# Designing a minibinder against CheE, substitution by substitution

Our target was the chemotaxis protein CheE, possibly just one domain of it. The site was a largely helical surface, with nonpolar side chains set among charged and polar ones.

The target sequence: MTVLRIPVKSRLSTLIDRPGGVSVGVAVARAEANQATLKDQAMVVVDAALTQLLTTPAPSADDQDWVLRKIYVASNAVIDAAGPFSMTDLCQAAAGLCDLIDAHRDGPFDWRIVQSHAQAMRLLKDLPAEDETGRAALRDHLRQVVERKLGAAEA

The starting binder, 67 residues long: LSAFLESYFSPEEQEKIAKQLRKLLKVRKSELKDVDDPEEKRRLERIMRTLYEMLGGGDGSDFDFDD

Modelled complex:
């Protein structure tokens, strides 16, 4: 049995008694404007975090733990900033990088992982939401990297 | 796709990924021709630069958006 999901807003737009007075219309417009402002501020945070990921050089053995913590914090900042705005693909990419850092044990971390995830996150931030083909390709590539890296480490 | 993917993907898989990224780059080049909004133009250019870098084009500093 297939259930058709129809957006409720579309069906209700013709006969809804919406004028609950000027305060309702103004409150909705102000809430929408406030959310747009908050999204712009959140995207500044995301851009700063992505810049940090893209410009941080590969660490030496002596500072790797500290640098990985810095990268972990930056990746979490992406999740925290973008999550409220339904940027699910971007947040999943950032979480994948965190998972790989969490799973890391000994030896040098493959810094190419940081660069590839940061590049994919930049694309997922900038690609139009309707570009599902591009988003799906990026999701699939990153998912495979995480699975292969964590699977290879699984004993 | 040169630096990072070689460790995790077969050559056949790498070529598939590269084809997907080149297709995305081609679509963005086509869209750039139709964009008048300066902010959307910069957004498309950032996308194209990142795709070029992922395809192994260095740091993207020599990328030509007008191709």
């Amino acid at each position: 049995m297939t259930v058709l999901r129809i957006p409720v807003k579309s069906r209700l737009s013709t006969l809804i008694d919406r004028p609950g007075g000027v305060s309702v219309g103004v409150a909705v417009a102000r809430a929408e404007a406030n959310q747009a402002t908050l999204k712009d501020q959140a995207m500044v945070v995301v851009d700063a975090a992505l810049t940090q990921l893209l410009t941080t050089p590969a660490p030496s053995a002596d500072d790797q733990d500290w640098v990985l913590r810095k990268i972990y914090v930056a990746s979490n900042a992406v999740i925290d900033a973008a999550g409220p705005f339904s940027m699910t693909d971007l947040c999943q990419a950032a979480a994948g990088l965190c998972d790989l850092i969490d799973a890391h044990r000994d030896g040098p971390f493959d810094w190419r992982i940081v660069q590839s995830h940061a590049q994919a996150m930049r694309l997922l931030k900038d690609l139009p939401a309707e570009d599902e083909t591009g988003r799906a390709a990026l999701r699939d590539h990153l998912r495979q990297v995480v699975e292969r890296k964590l699977g290879a480490a699984e004993a | 796709l040169s630096a990072f993917l070689e460790s995790y993907f077969s050559p056949e898989e790498q070529e598939k990924i590269a084809k997907q990224l080149r297709k995305l780059l081609k679509v963005r080049k086509s869209e750039l021709k139709d964009v008048d909004d300066p902010e959307e133009k910069r957004r498309l250019e950032r996308i194209m630069r990142t795709l070029y870098e992922m395809l192994g084009g260095g740091d993207g500093s020599d990328f030509d958006f007008d191709d």

Every structure and binding effect here was computed, and none was measured. A script chose the substitutions, each time working from the best design so far. To keep the chains straight, remember that residues numbered above 100 belong to the target, and the others to the binder.

## 1. S7->A + Y8->I + R43->E + T50->I

We began at both ends of the interface. In the binder's first helix, S7 hydrogen-bonded to R112, while Y8 hydrogen-bonded to D110 and R148 and lay against I113 and K149. In the third helix, R43 hydrogen-bonded to the backbone of D126, and T50 to R122.

These substitutions were predicted to reduce affinity. No reliable pose emerged. Removing several hydroxyls and putting an acid near D126 could both have hurt, but their effects could not be separated.

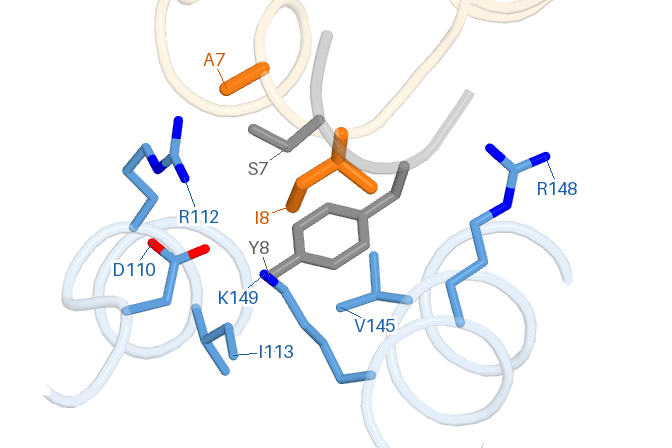
Y8->I and S7->A near target D110, R112, I113 and K149, with old side chains gray, new ones orange and target residues blue. Throughout, dashed lines are the polar contacts of just the one model drawn; only those that persist from model to model count as bonds in the text.

## 2. F4->T + Y8->M + L24->N + R43->H

Alongside Y8 and R43, this candidate changed F4, which rested on R112, S116 and V145, and L24, which lay over G134 from the second helix.

The mutations severely compromised predicted affinity, and the binder could not be placed with confidence. Losing both aromatic rings from the first helix was one possible cause.

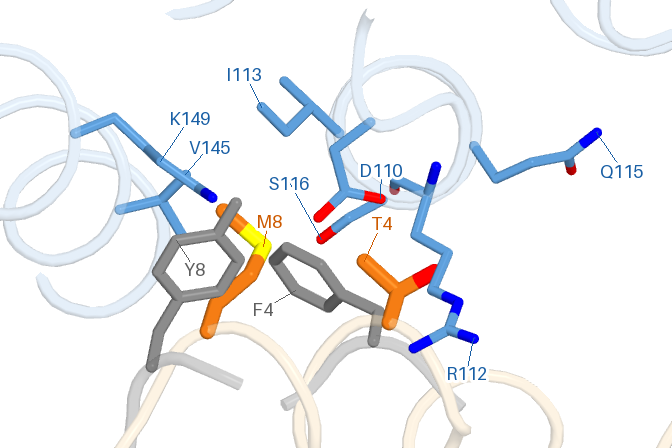
Y8->M and F4->T beside target R112, I113, S116 and V145.

## 3. E13->F

Now a single substitution. E13, in the second helix, formed a salt bridge with the target's R148.

With E13->F in place, the binder was predicted to underperform the best design so far. Its pose was uncertain. Phenylalanine has no charge to offer an arginine, so the missing salt bridge was the likely cost.

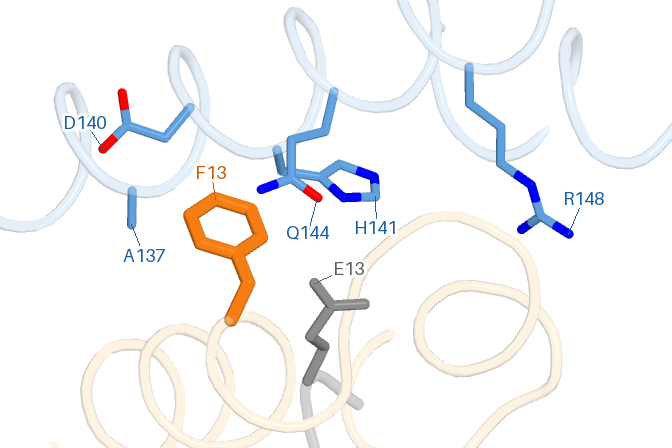
E13->F near target H141, Q144 and R148.

## 4. F4->W + E13->D + R43->K + I47->M

Here each residue kept its chemical family. F4 had sat on V145, E13 had paired with R148, R43 had reached D126, and I47 had nestled against L123, D126 and L127.

The computed hold on the target was looser, with no dependable pose. Even conservative substitutions change length and shape, though we could not say which mattered.

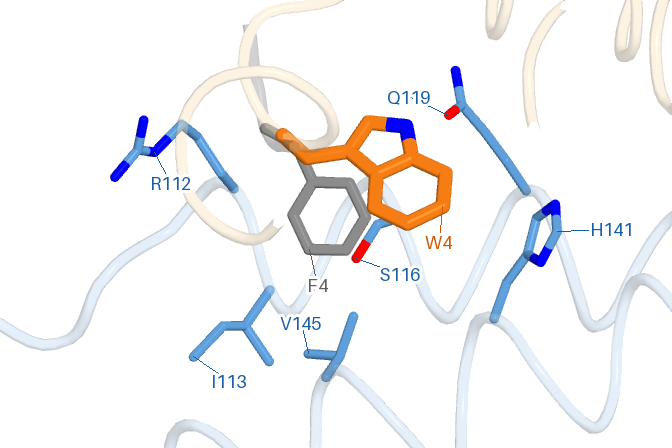
F4->W among target R112, I113, S116 and V145.

## 5. A3->S + F4->M + Y8->A + R46->H

A3 hydrogen-bonded to R112 through backbone, close to the patch covered by F4 and Y8. In the third helix, R46 formed a salt bridge with D126 but also sat near the like-charged K125.

Per the model, binding moved sharply downward. The placement was unreliable. As in candidate 2, both rings had gone from the first helix, a suggestive parallel, although other residues changed too.

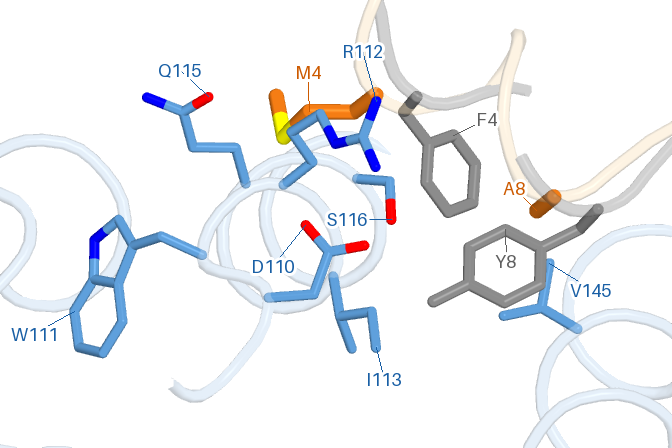
Y8->A and F4->M, laid onto the earlier design's pose, near target R112, I113, S116 and V145.

## 6. L24->E

What about position 24 alone? Its leucine lay against the target's G134.

The L24->E variant was expected to leave the binder about as able to bind. The glutamate lost that packing and sat near the like-charged D131, apparently at little cost, which suggested a forgiving position. We stayed with the starting design.

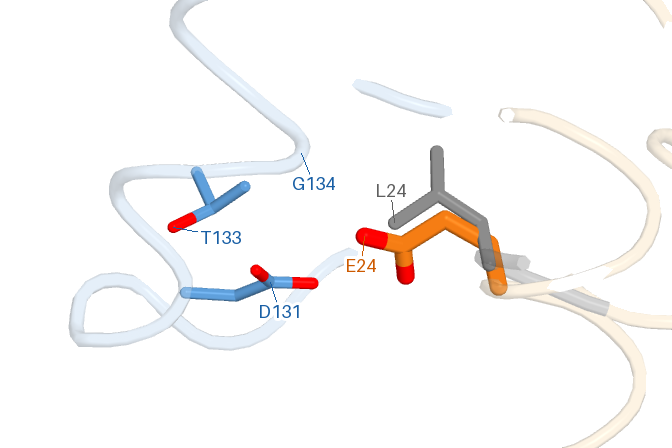
L24->E near target D131, T133 and G134.

## 7. E13->D

This candidate shortened R148's salt-bridge partner by one carbon and kept its charge.

The substitution reduced predicted affinity, leaving no trustworthy pose. Together with E13->F, this suggested that position 13 needed both a negative charge and glutamate's reach.

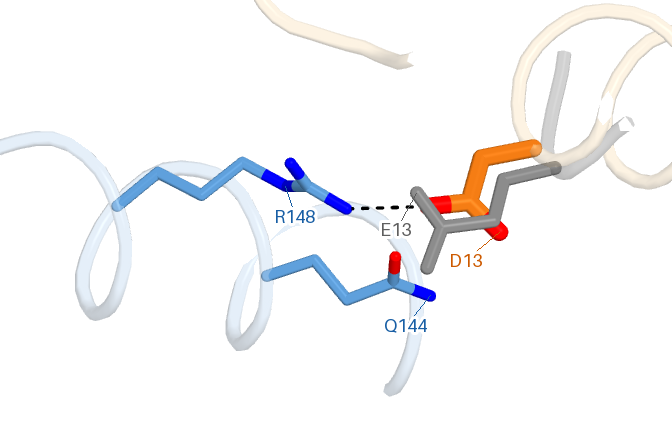
E13->D beside target Q144 and R148.

## 8. R46->H

Recall that R46 had mixed surroundings: a salt bridge with D126, and the positive K125 close by.

The mutation compromised predicted affinity, and the pose became uncertain. Histidine is shorter and mostly uncharged, so giving up the salt bridge probably cost more than any relief from K125 returned.

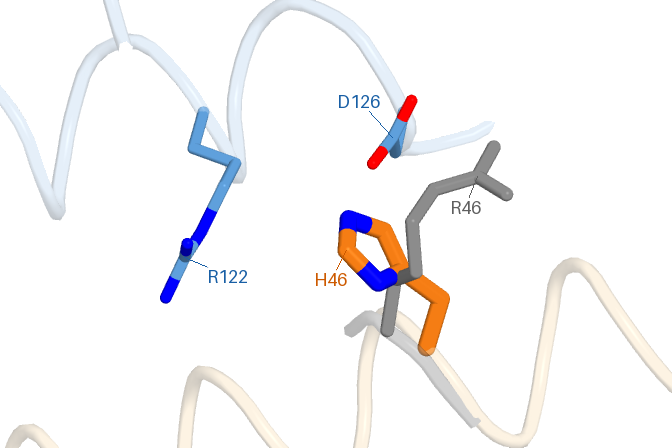
R46->H near target R122 and D126.

## 9. I17->F

I17, in the second helix, leaned on the target's H141.

With I17->F in place, the binder was predicted to outbind the best design so far by a wide margin. The ring reached L138 as well as H141, and F9, in the binder's neighboring loop, now met H141 too. Hydrogen bonds from S7 to R112 and from Q20 to H141 disappeared. The broader nonpolar contact plausibly outweighed them, since exposed hydrogen bonds must compete with water. We carried F17 forward.

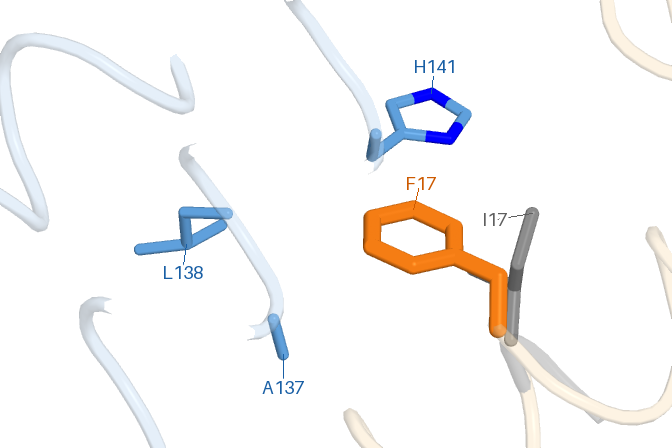
I17->F beside target A137, L138 and H141.

## 10. F4->Y + L24->M + R46->W + I47->A

In the updated design, F4 touched R112, I113, S116 and V145, and L24 covered G134. R46 still paired with D126, and I47 sat against L123 and L127.

The modelled hold on the target was looser. Y4 gained a hydrogen bond to H141 and M24 reached L138, but W46 and A47 only grazed the target. Losing a salt bridge and nonpolar packing in the third helix may have outweighed those gains.

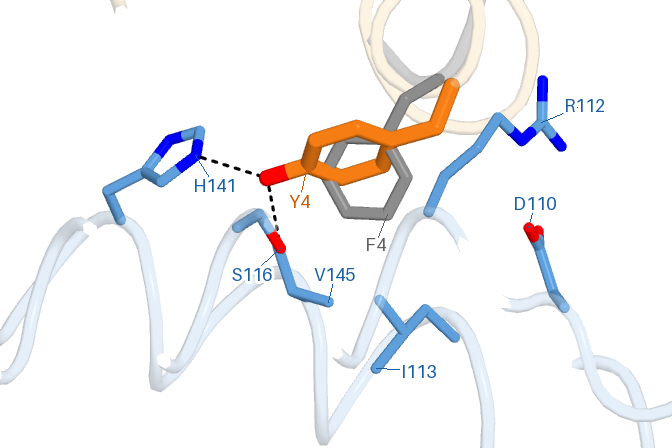
F4->Y among target R112, S116, H141 and V145.

## 11. Y8->S + F9->L + R43->E + T50->I

Y8 now lay on K149, with a backbone hydrogen bond to R148, and F9 spread across H141, Q144, V145 and R148. R43 bonded to D126's backbone, and T50 contacted Q119, R122 and L123.

Per the model, binding moved downward. S8 kept the backbone bond but left K149, while L9 touched only Q144 and V145. E43 lost its hydrogen bond, and I50 lost Q119. Thinner packing around positions 8 and 9 could have contributed, as could an acid facing D126.

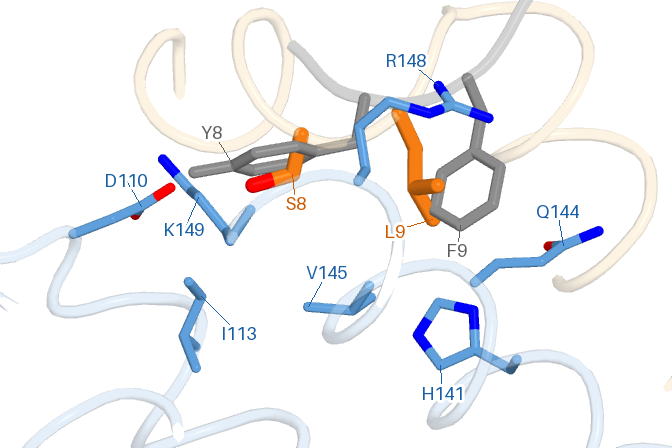
F9->L and Y8->S near target H141, V145, R148 and K149.

## 12. Y8->L + V27->K + R28->Y + L51->I

This candidate touched all three helices. Y8 rested on K149, and V27 had no lasting target contact. R28 lay on L127 and formed a salt bridge with D131, while L51 met L123.

The variant was expected to leave the binder better able to bind. L8 added V145 while keeping K149 and the backbone bond to R148. K27 took over the salt bridge with D131, and Y28 hydrogen-bonded to that aspartate while covering L127 and P128. I51 stayed on L123, and elsewhere E53 gained a hydrogen bond to Q119.

The gain may have come from adding packing while keeping a partner for D131, but no substitution was isolated. All four were carried forward.

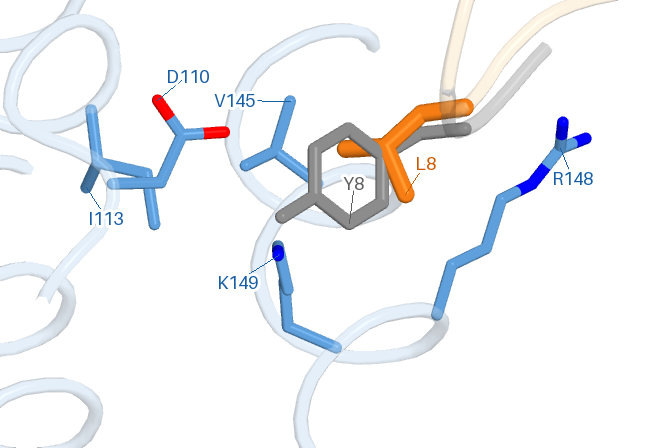
Y8->L near target I113, V145, R148 and K149.

## 13. L5->A + F17->D + R43->E + I51->E

L5 and F17 both contacted H141, with F17 also on L138. R43 bonded to the backbones of D126 and L127, and I51 sat on L123.

These substitutions were predicted to reduce affinity greatly, and no convincing pose remained. Burying a carboxylate against leucine is costly, so D17 and E51 were natural suspects, though neither was tested alone.

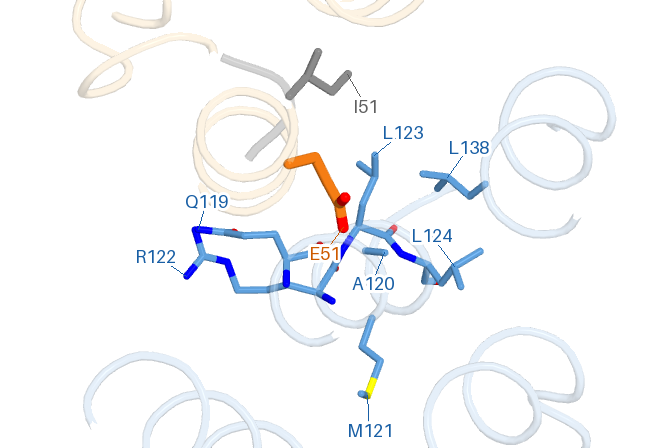
I51->E, laid onto the earlier design's pose, near target A120, L123 and L138.

## 14. F4->M + F9->P + L24->F + K27->E

F4 covered the patch around I113, and F9 spanned H141 through R148. L24 lay on G134, and K27 paired with D131.

The mutations severely compromised predicted affinity. M4 shifted toward A120 and H141, P9 kept only R148, and the binder's L8 lost its earlier contacts. F24 added T133 and A137, but E27 found no stable partner. Proline may have displaced the first helix, while the charge reversal probably undid the pairing with D131.

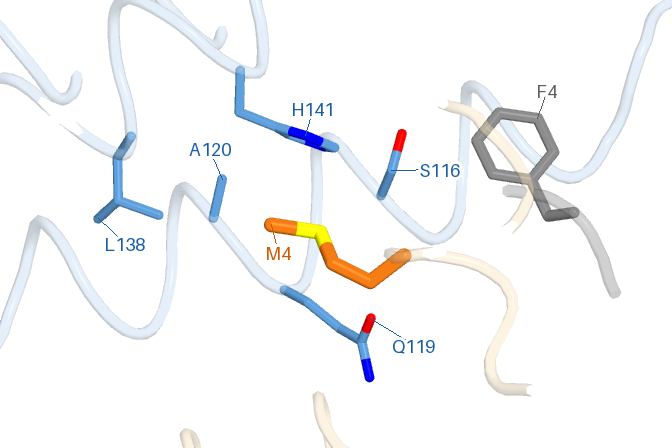
F4->M, with the old binder laid onto the new pose, near target S116, A120 and H141.

## 15. E13->D + F17->W + L24->T + I47->V

E13 paired with R148, F17 covered L138 and H141, L24 met G134, and I47 lay against L123, D126 and L127.

With these substitutions in place, the binder was predicted to fall far short of the best design so far. D13 lost the salt bridge and T24 left G134. W17 added A137, V47 kept the same neighbors, and the binder's F4 slid toward L138 and H141. E13->D had already been unfavorable alone, so we could not simply blame the larger ring at 17.

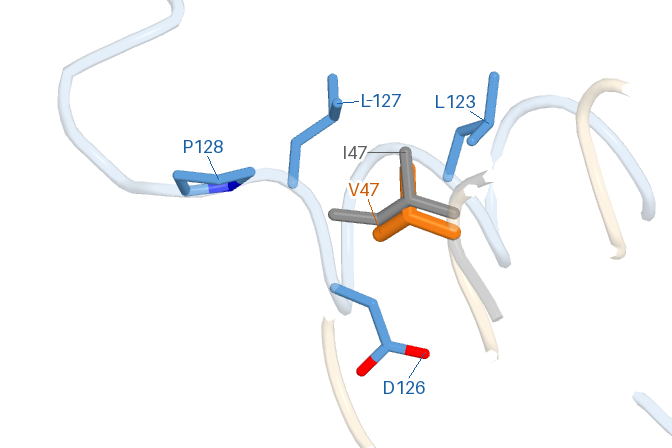
I47->V beside target L123, D126 and L127.

## 16. L5->F

L5, in the first helix, was another residue touching the target's H141.

The computed hold on the target was neither tighter nor looser. F5 also touched just H141, so its extra bulk apparently found little new surface. We kept leucine.

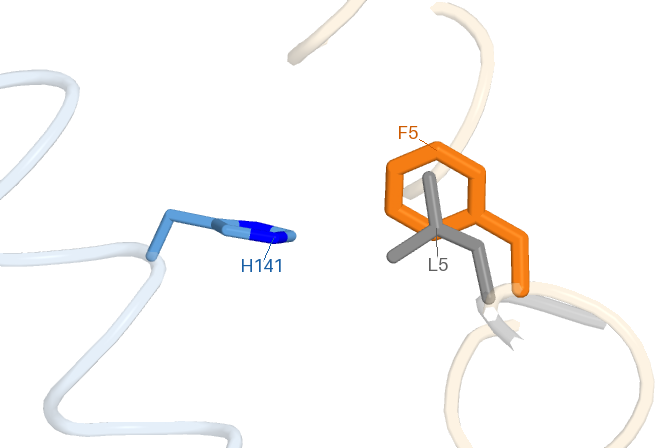
L5->F beside target H141.

## 17. F4->V

F4 had so far changed only in company. It contacted D110, R112, I113, S116 and V145.

Per the model, binding moved neither up nor down. Valine kept D110, R112 and I113 but lost S116 and V145. In this design, then, a ring seemed dispensable, a caution against blaming position 4 alone for earlier results. F4 stayed.

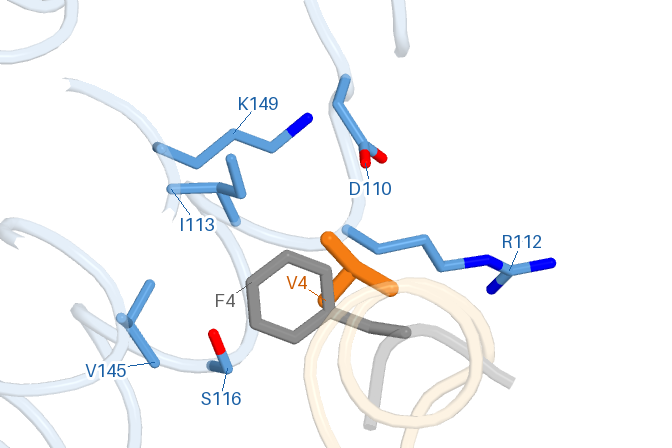
F4->V among target D110, R112, I113 and V145.

## 18. S7->Y

By this point, S7 only brushed the target's R112.

The S7->Y variant was expected to leave the binder about as able to bind. Y7 hydrogen-bonded to D110 and lay against it and R112. However, the binder's F4 lost D110, R112 and I113, while L5 moved onto R112, I113 and V145. Contacts seemed to have been traded with little net gain, and we kept serine.

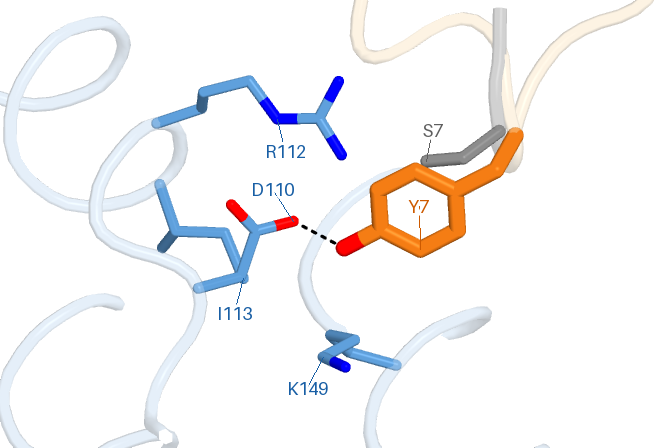
S7->Y near target D110, R112 and I113.

## What this target wants from a binder

The best design overall was candidate 12, carrying Y8->L + I17->F + V27->K + R28->Y + L51->I. It had a confidently modelled interface and was predicted to bind far better than the start.

Its sequence: LSAFLESLFSPEEQEKFAKQLRKLLKKYKSELKDVDDPEEKRRLERIMRTIYEMLGGGDGSDFDFDD

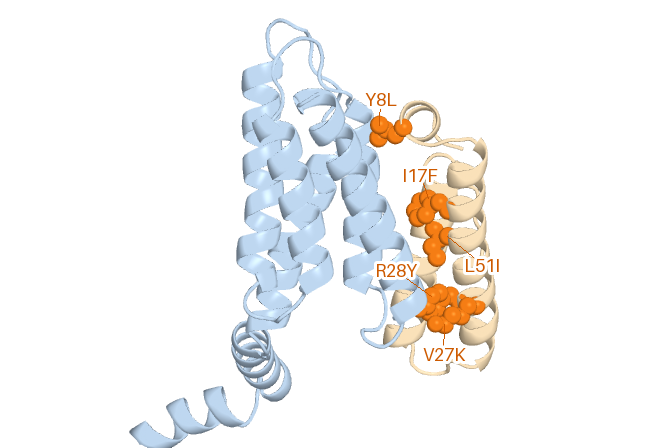
The whole final complex, with the target pale blue, the binder pale orange and side chains that differ from the start as orange spheres.

Most clearly, the predictions favored phenylalanine at binder position 17, against the target's L138 and H141. The best design extended that nonpolar cover with L8 and F9 around V145, and with I47 and I51 on L123, though these positions were never tested singly.

Around that packing, the predictions favored long, complementary charges: E13 for R148 and R46 for D126. K27 with Y28 appeared to suit D131 and the neighboring loop, and R43 supplied hydrogen bonds to the target's backbone. Positions 4, 5, 7 and 24 each tolerated the one substitution tried there alone.

The predictions argued against shortening or removing the acid at 13, and against histidine at 46. With less certainty, because these came in groups, they also disfavored acids at 17, 27, 43 and 51, proline at 9, and alanine at 47.